# Reading the interface of a minibinder for UPF0122 protein KHZ85_07135

We start with a 67-residue minibinder that lays two helices against a mostly helical surface of its target, UPF0122 protein KHZ85_07135 from Erysipelotrichales. All structures and binding effects here are computed, not measured.

Target sequence: MIDETQRINLLLDLYEPLLTPKQQHVMDLHFKEDFSLSEISEQLGISRAAVNDHIKRSTAFLENYEKKLQLVVNLEKRKQIYDKIKAVSNQEVICLVEQLEQME

Starting design: MSRRERAEEFLRLVKEFAEMLLEQGEARSRRLYEAGLMDREEREAYEERYYRIIAAVVRGLIEAAER

On the binder's first helix, Phe17, Met20 and Leu21 cover the target around Ile81 and Ile85, while Gln24 and Arg28 meet target Arg78. Leu37, in the binder's loop, rests on target Pro17 and Leu18. The second helix follows a hydrophobic strip formed by target Val93, Leu96, Leu100 and Met103.

Each mutant is compared with its parent, the best design so far. All changes are in the binder.

## Met20Leu and Arg28Met

Met20 rests on target Ile81. Arg28 lies against the similarly charged target Arg78 and forms a salt bridge with target Glu104. Is any binding penalty predicted?

Result: Yes, a large one. The mutant has no reliable placement on the target, so contacts cannot tell us which change is responsible.

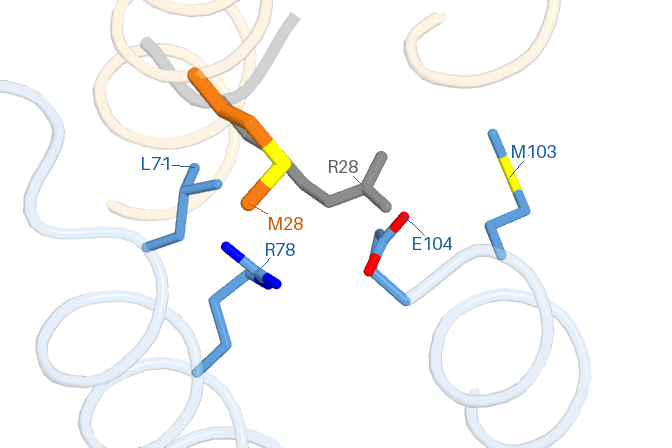
Arg28Met near target Arg78 and Glu104, with the old side chain gray, the new one orange and target residues blue. Throughout, dashed lines are the polar contacts of just the one model drawn; only those that persist from model to model count as bonds in the text.

## Gln24Gly

Gln24, on the first helix, leans on target Arg78. With glycine here, is predicted binding increased, decreased or unchanged?

Result: Increased, and this mutant becomes the parent. The Gly24 backbone hydrogen-bonds to target Arg78, which binder Leu21 now touches too. Removing the side chain probably lets the helix settle closer.

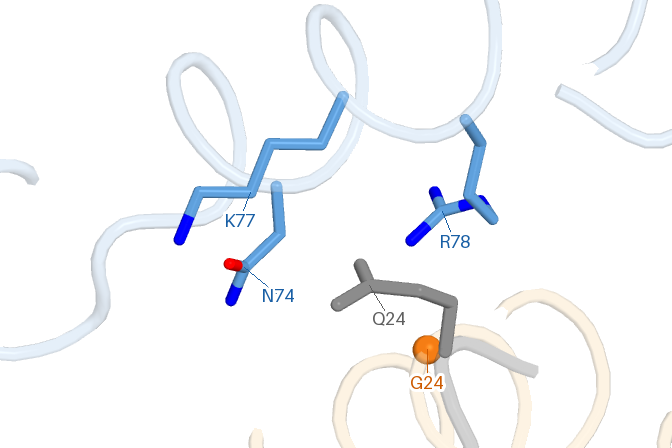
Gln24Gly beside target Asn74, Lys77 and Arg78.

## Arg31Tyr and Tyr46Thr

Arg31 touches target Leu69 and hydrogen-bonds to its backbone. Tyr46, on the second helix, rests on target Met103. Does the pair compromise modelled binding?

Result: Yes, severely, and no convincing complex emerges. Disturbing a contact on each helix may be too much, though neither change is tested alone.

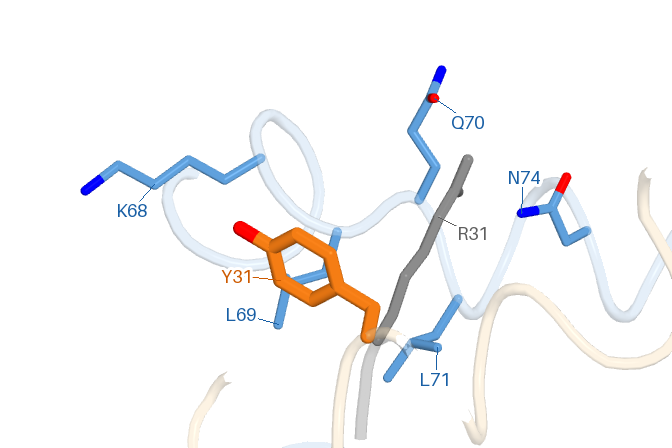
Arg31Tyr laid onto the parent's pose, near target Leu69 and Leu71.

## Arg28Val

Here only Arg28 changes, the neighbor of target Arg78 and Glu104. Should we expect a binding penalty?

Result: Yes, a heavy one is predicted, and the binder's position becomes uncertain. Valine is short and branches near the backbone, so it probably suits the helix poorly and cannot reach far enough to replace arginine's contacts.

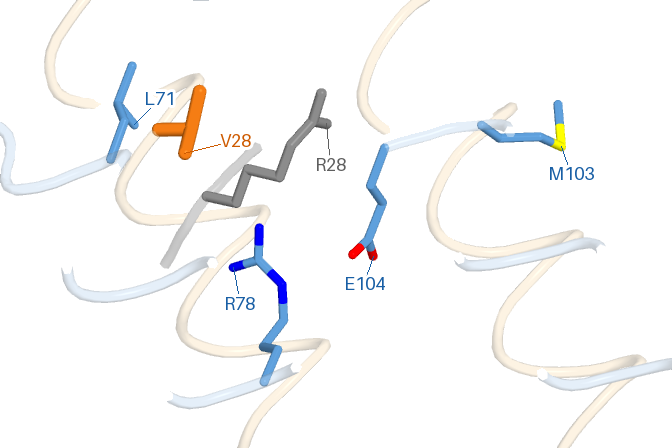
Arg28Val with target Leu71, Arg78 and Glu104.

## Ala56Arg and Ala64Gln

On the second helix, Ala56 touches target Leu96 and Ala64 just grazes target Asn90. Does computed binding rise, fall or hold?

Result: It rises, and both changes carry forward. Arg56 keeps the contact with target Leu96. Gln64 lies against target Ser89 and Asn90 and hydrogen-bonds to the backbone of target Val88 and Asn90. That added reach plausibly outweighs the loss of Gly24's hydrogen bond, but we cannot divide the credit.

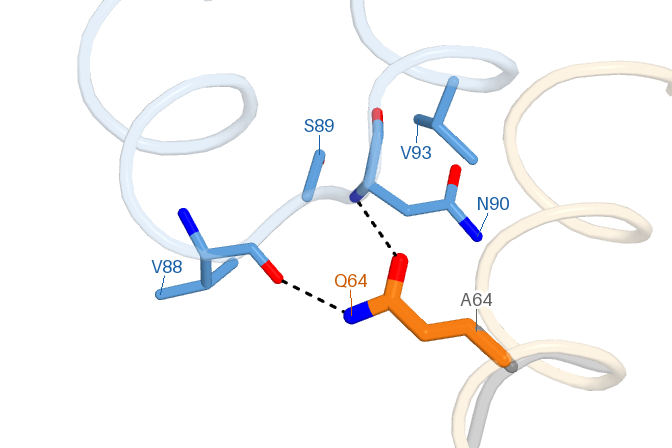
Ala64Gln beside target Val88, Ser89 and Asn90.

## Phe17Ile, Leu21Phe, Gly25Ala and Arg31His

Phe17 covers target Lys84, Ile85 and Val88, and Leu21 sits among target Ile81, Tyr82, Ile85 and Leu100. Gly25 skims target Arg78, while Arg31 bonds to the backbone of target Leu69. Is predicted binding compromised?

Result: Yes, badly. The binder shifts: Ile17 moves onto target Arg78, Ile81 and Tyr82, Phe21 touches only target Arg78, and Ala25 has no lasting partner. His31 touches target Leu69 without the hydrogen bond. The reshaped helix apparently no longer fits its old seat.

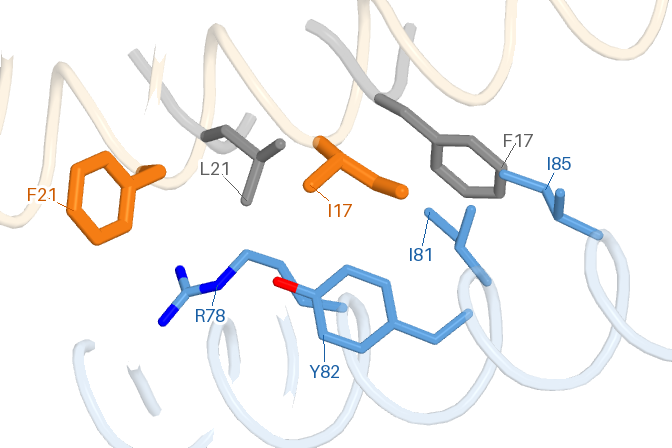
Phe17Ile and Leu21Phe near target Arg78, Ile81 and Tyr82, with the old binder laid onto the new pose.

## Phe10Glu and Gly25Tyr

On the first helix, Phe10 brushes target Val88 and Gly25 brushes target Arg78. Any predicted cost to binding?

Result: Yes, a steep one, with no trustworthy bound structure. Tyrosine may crowd the interface, or glutamate may disturb hydrophobic packing, but both are guesses.

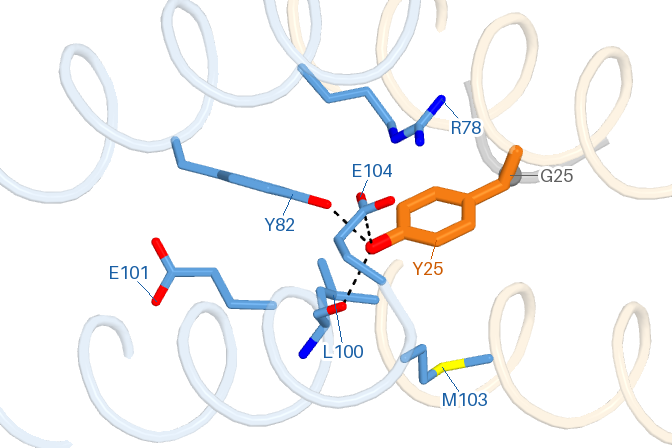
Gly25Tyr with target Arg78, Tyr82 and Glu104.

## Leu13Glu

Leu13, on the first helix, has no lasting contact with the target. With a negative charge here, is modelled binding stronger, weaker or unchanged?

Result: Essentially unchanged, so the parent stays. Glu13 finds no partner either, which probably explains the indifference.

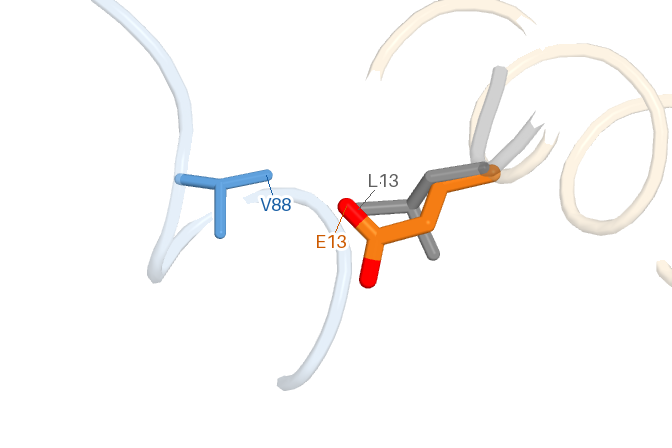
Leu13Glu with target Val88.

## Leu13Glu, Phe17Ala, Ala27Glu and Glu63Ala

Leu13 and Ala27 have no regular target partners. Phe17 covers target Lys84, Ile85 and Val88, and Glu63 sits near another negative charge, target Glu92. Do these changes compromise predicted binding?

Result: No, they improve it, and all four enter the parent. Glu27 hydrogen-bonds to target Asn74, and Gly24 regains its bond to target Arg78. Ala17 only grazes target Ile81 and Ile85, while Glu13 and Ala63 make no steady contact. The new bonds and reduced repulsion may both help; Leu13Glu alone does little.

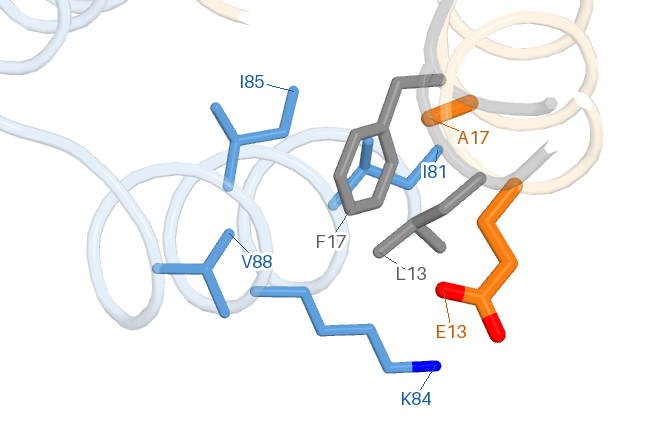
Phe17Ala and Leu13Glu near target Ile81, Lys84, Ile85 and Val88.

## Arg28Tyr

Arg28 still pairs with target Glu104 while pressing against target Arg78. Does tyrosine bring a predicted binding penalty?

Result: None; it brings a bonus and is kept. Tyr28 nestles among target Leu14, Leu71, Asn74, Leu75 and Arg78. Binder Tyr46 and Tyr50 gain hydrogen bonds to target Arg78. Gly24 switches its bond to target Asn74, and Glu27 loses its own. Broad packing by a neutral ring, with no repulsion, seems worth more than the salt bridge.

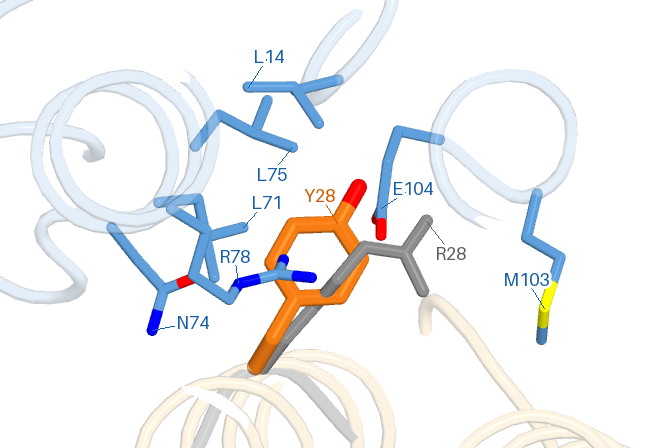
Arg28Tyr among target Leu14, Leu71, Asn74, Leu75 and Arg78.

## Tyr46Trp and Gly60Met

Tyr46 hydrogen-bonds to target Arg78 and Glu104 and rests on target Met103. Further along that helix, Gly60 scarcely reaches target Val93. Is computed binding increased, decreased or unchanged?

Result: Greatly decreased. Trp46 stays on target Met103 and bonds to its backbone, but loses both of tyrosine's hydrogen bonds. Met60 meets target Glu92 and Val93, while binder Leu61 loses target Val93. The larger side chains may be displacing better contacts.

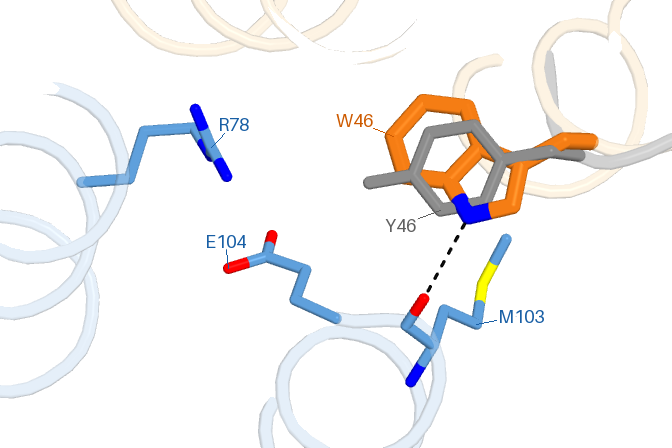
Tyr46Trp beside target Arg78, Met103 and Glu104.

## Gly24Trp, Leu32Ser, Leu37Met and Val57Phe

Gly24 bonds to target Asn74, and Leu32 touches target Leu71. Leu37 covers target Pro17 and Leu18, and Val57 meets target Leu96 and Val97. Does modelled binding suffer?

Result: Yes, greatly, and the binder cannot be placed with confidence. Large rings at positions 24 and 57 could obstruct a close fit, but no single cause is established.

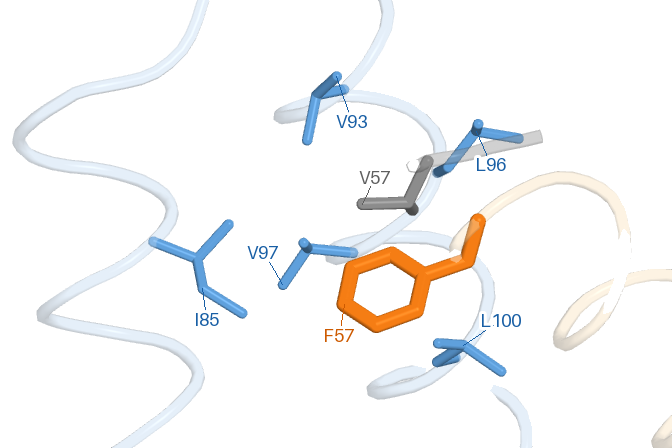
Val57Phe among target Val93, Leu96, Val97 and Leu100.

## Arg31Tyr and Arg49His

Arg31 holds target Leu69 through packing and a backbone hydrogen bond. Arg49, on the second helix, lies on target Met103. Any penalty in predicted binding?

Result: Yes, a large one. His49 keeps its partner. Tyr31 touches target Leu69 and Leu71 and bonds to the backbone of target Leu14, while binder Tyr28 loses target Leu14 and Leu71. The two tyrosines may compete for one patch, although His49 could also contribute.

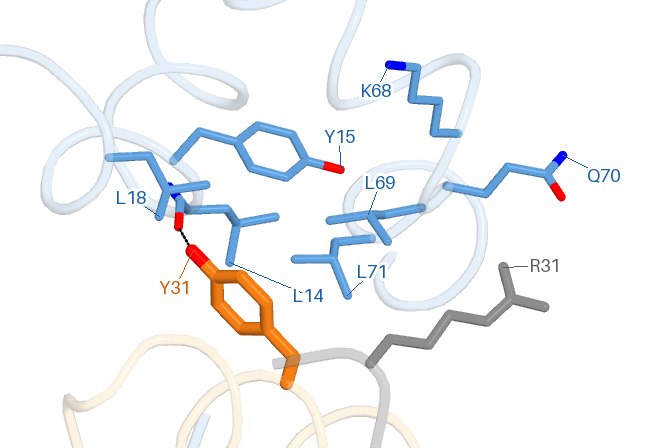
Arg31Tyr near target Leu14, Leu69 and Leu71.

## Gly24Ser, Arg49His, Tyr50Gln and Leu61Ser

Gly24 bonds to target Asn74, and Arg49 touches target Met103. Tyr50 hydrogen-bonds to target Arg78 and Tyr82 and covers target Leu100 and Met103. Leu61 meets target Ile85 and Val93. Does predicted binding rise, fall or hold?

Result: It falls sharply. Ser24 adds a bond to target Arg78 and His49 keeps its contact, but Gln50 loses target Tyr82 and Leu100, and Ser61 only skims target Val93. Lost hydrophobic packing is a likely contributor.

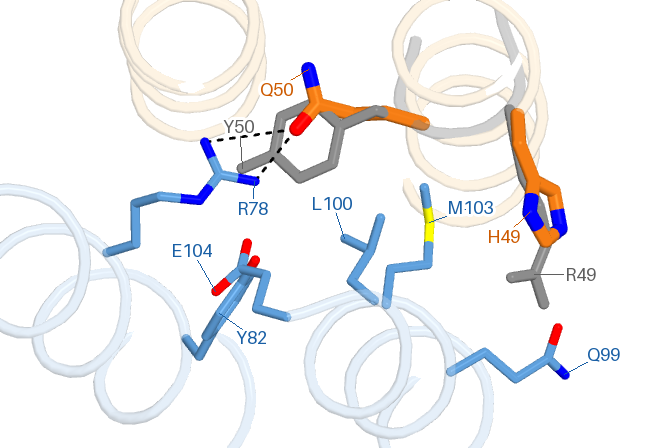
Tyr50Gln and Arg49His with target Arg78, Tyr82, Leu100 and Met103.

## Arg56Asp

Arg56 rests on target Leu96. Does reversing its charge compromise computed binding?

Result: No, the mutant roughly matches the parent, which we keep. Asp56 touches the same leucine, as alanine and arginine do, suggesting that charge matters little here.

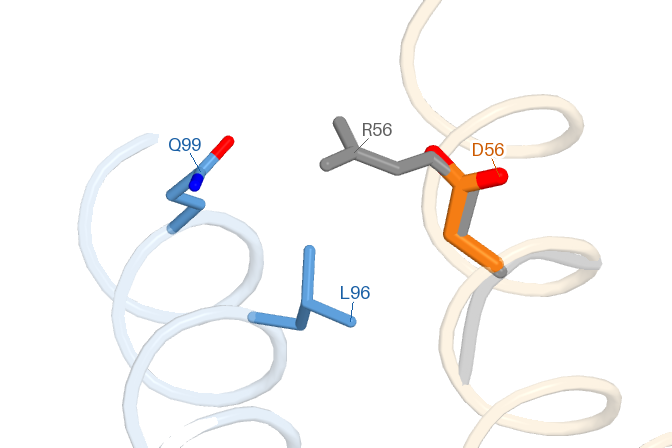
Arg56Asp beside target Leu96 and Gln99.

## Ala17Gly and Tyr50Phe

Ala17 grazes target Ile81 and Ile85. Tyr50 bonds to target Arg78 and Tyr82, with its ring on target Leu100 and Met103. Is there a predicted binding penalty?

Result: Yes, a severe one. Phe50 keeps the packing but loses both hydrogen bonds, and binder Tyr46 loses its bond to target Arg78. The missing hydroxyl is a plausible cause, though Gly17, which only brushes target Ile81, may also loosen its helix.

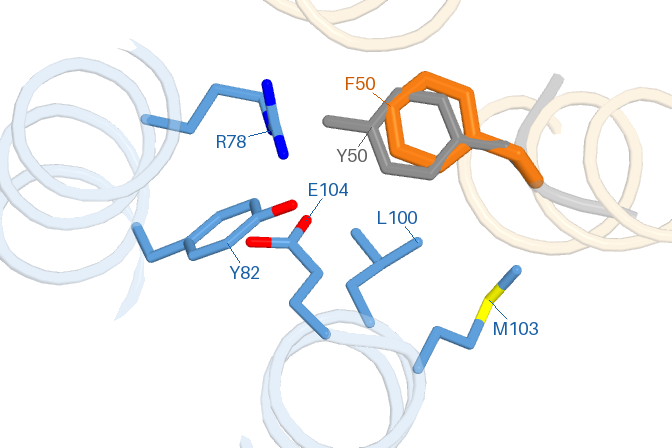
Tyr50Phe with target Arg78, Tyr82, Leu100 and Met103.

## Gly25Trp and Tyr50Gln

Gly25 lightly touches target Arg78, while Tyr50 bonds to that arginine and to target Tyr82. Is modelled binding increased, decreased or unchanged?

Result: Much decreased. Trp25 contacts target Arg78, Tyr82 and Leu100 and bonds to target Tyr82 and Glu104. Yet Gln50 keeps neither of tyrosine's hydrogen bonds, and binder Gly24 and Tyr28 both lose target Asn74. The new contacts seem to come at the expense of more useful ones.

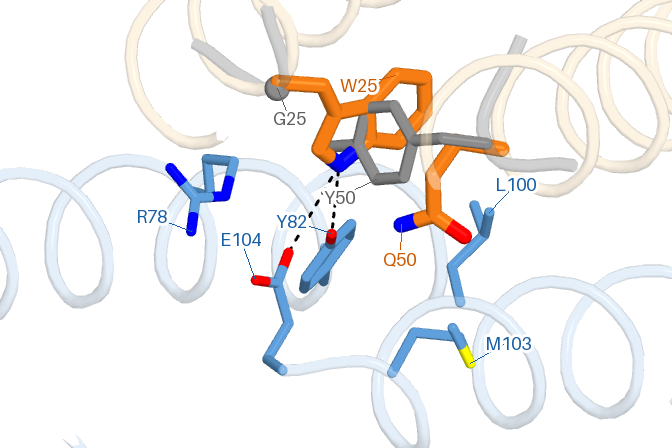
Tyr50Gln and Gly25Trp among target Arg78, Tyr82, Leu100 and Glu104.

## What this target wants

The best design is the mutant that adds Arg28Tyr, and it is predicted to bind far better than the start. It carries Leu13Glu, Phe17Ala, Gln24Gly, Ala27Glu, Arg28Tyr, Ala56Arg, Glu63Ala and Ala64Gln.

Final design: MSRRERAEEFLREVKEAAEMLLEGGEEYSRRLYEAGLMDREEREAYEERYYRIIARVVRGLIAQAER

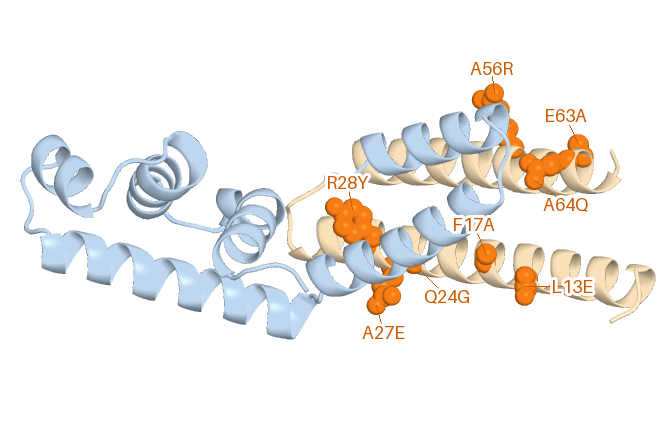
The final complex, with the target pale blue, the binder pale orange and side chains that differ from the start as orange spheres.

The predictions favor neutral partners around target Arg78. The clearest evidence, from single changes, supports glycine at binder position 24 and a broadly packing tyrosine at 28. Combined changes suggest keeping tyrosines at 46 and 50, where they supply both packing and hydrogen bonds.

Around that center, the favored design uses hydrophobic side chains: Met20 and Leu21 on target Ile81, Leu32 on target Leu71, Leu37 on target Pro17 and Leu18, and Ile53, Ile54, Val57 and Leu61 along the target's hydrophobic strip. The binder's long, polar Arg31 and Gln64 reach the target's backbone at either end. Positions 13 and 56 appear tolerant.

The predictions argue against valine at 28. Less certainly, because these changes come in groups, they also disfavor bulky rings at 24 or 25, aromatic replacements for Arg31, and giving up the tyrosine hydrogen bonds to target Arg78.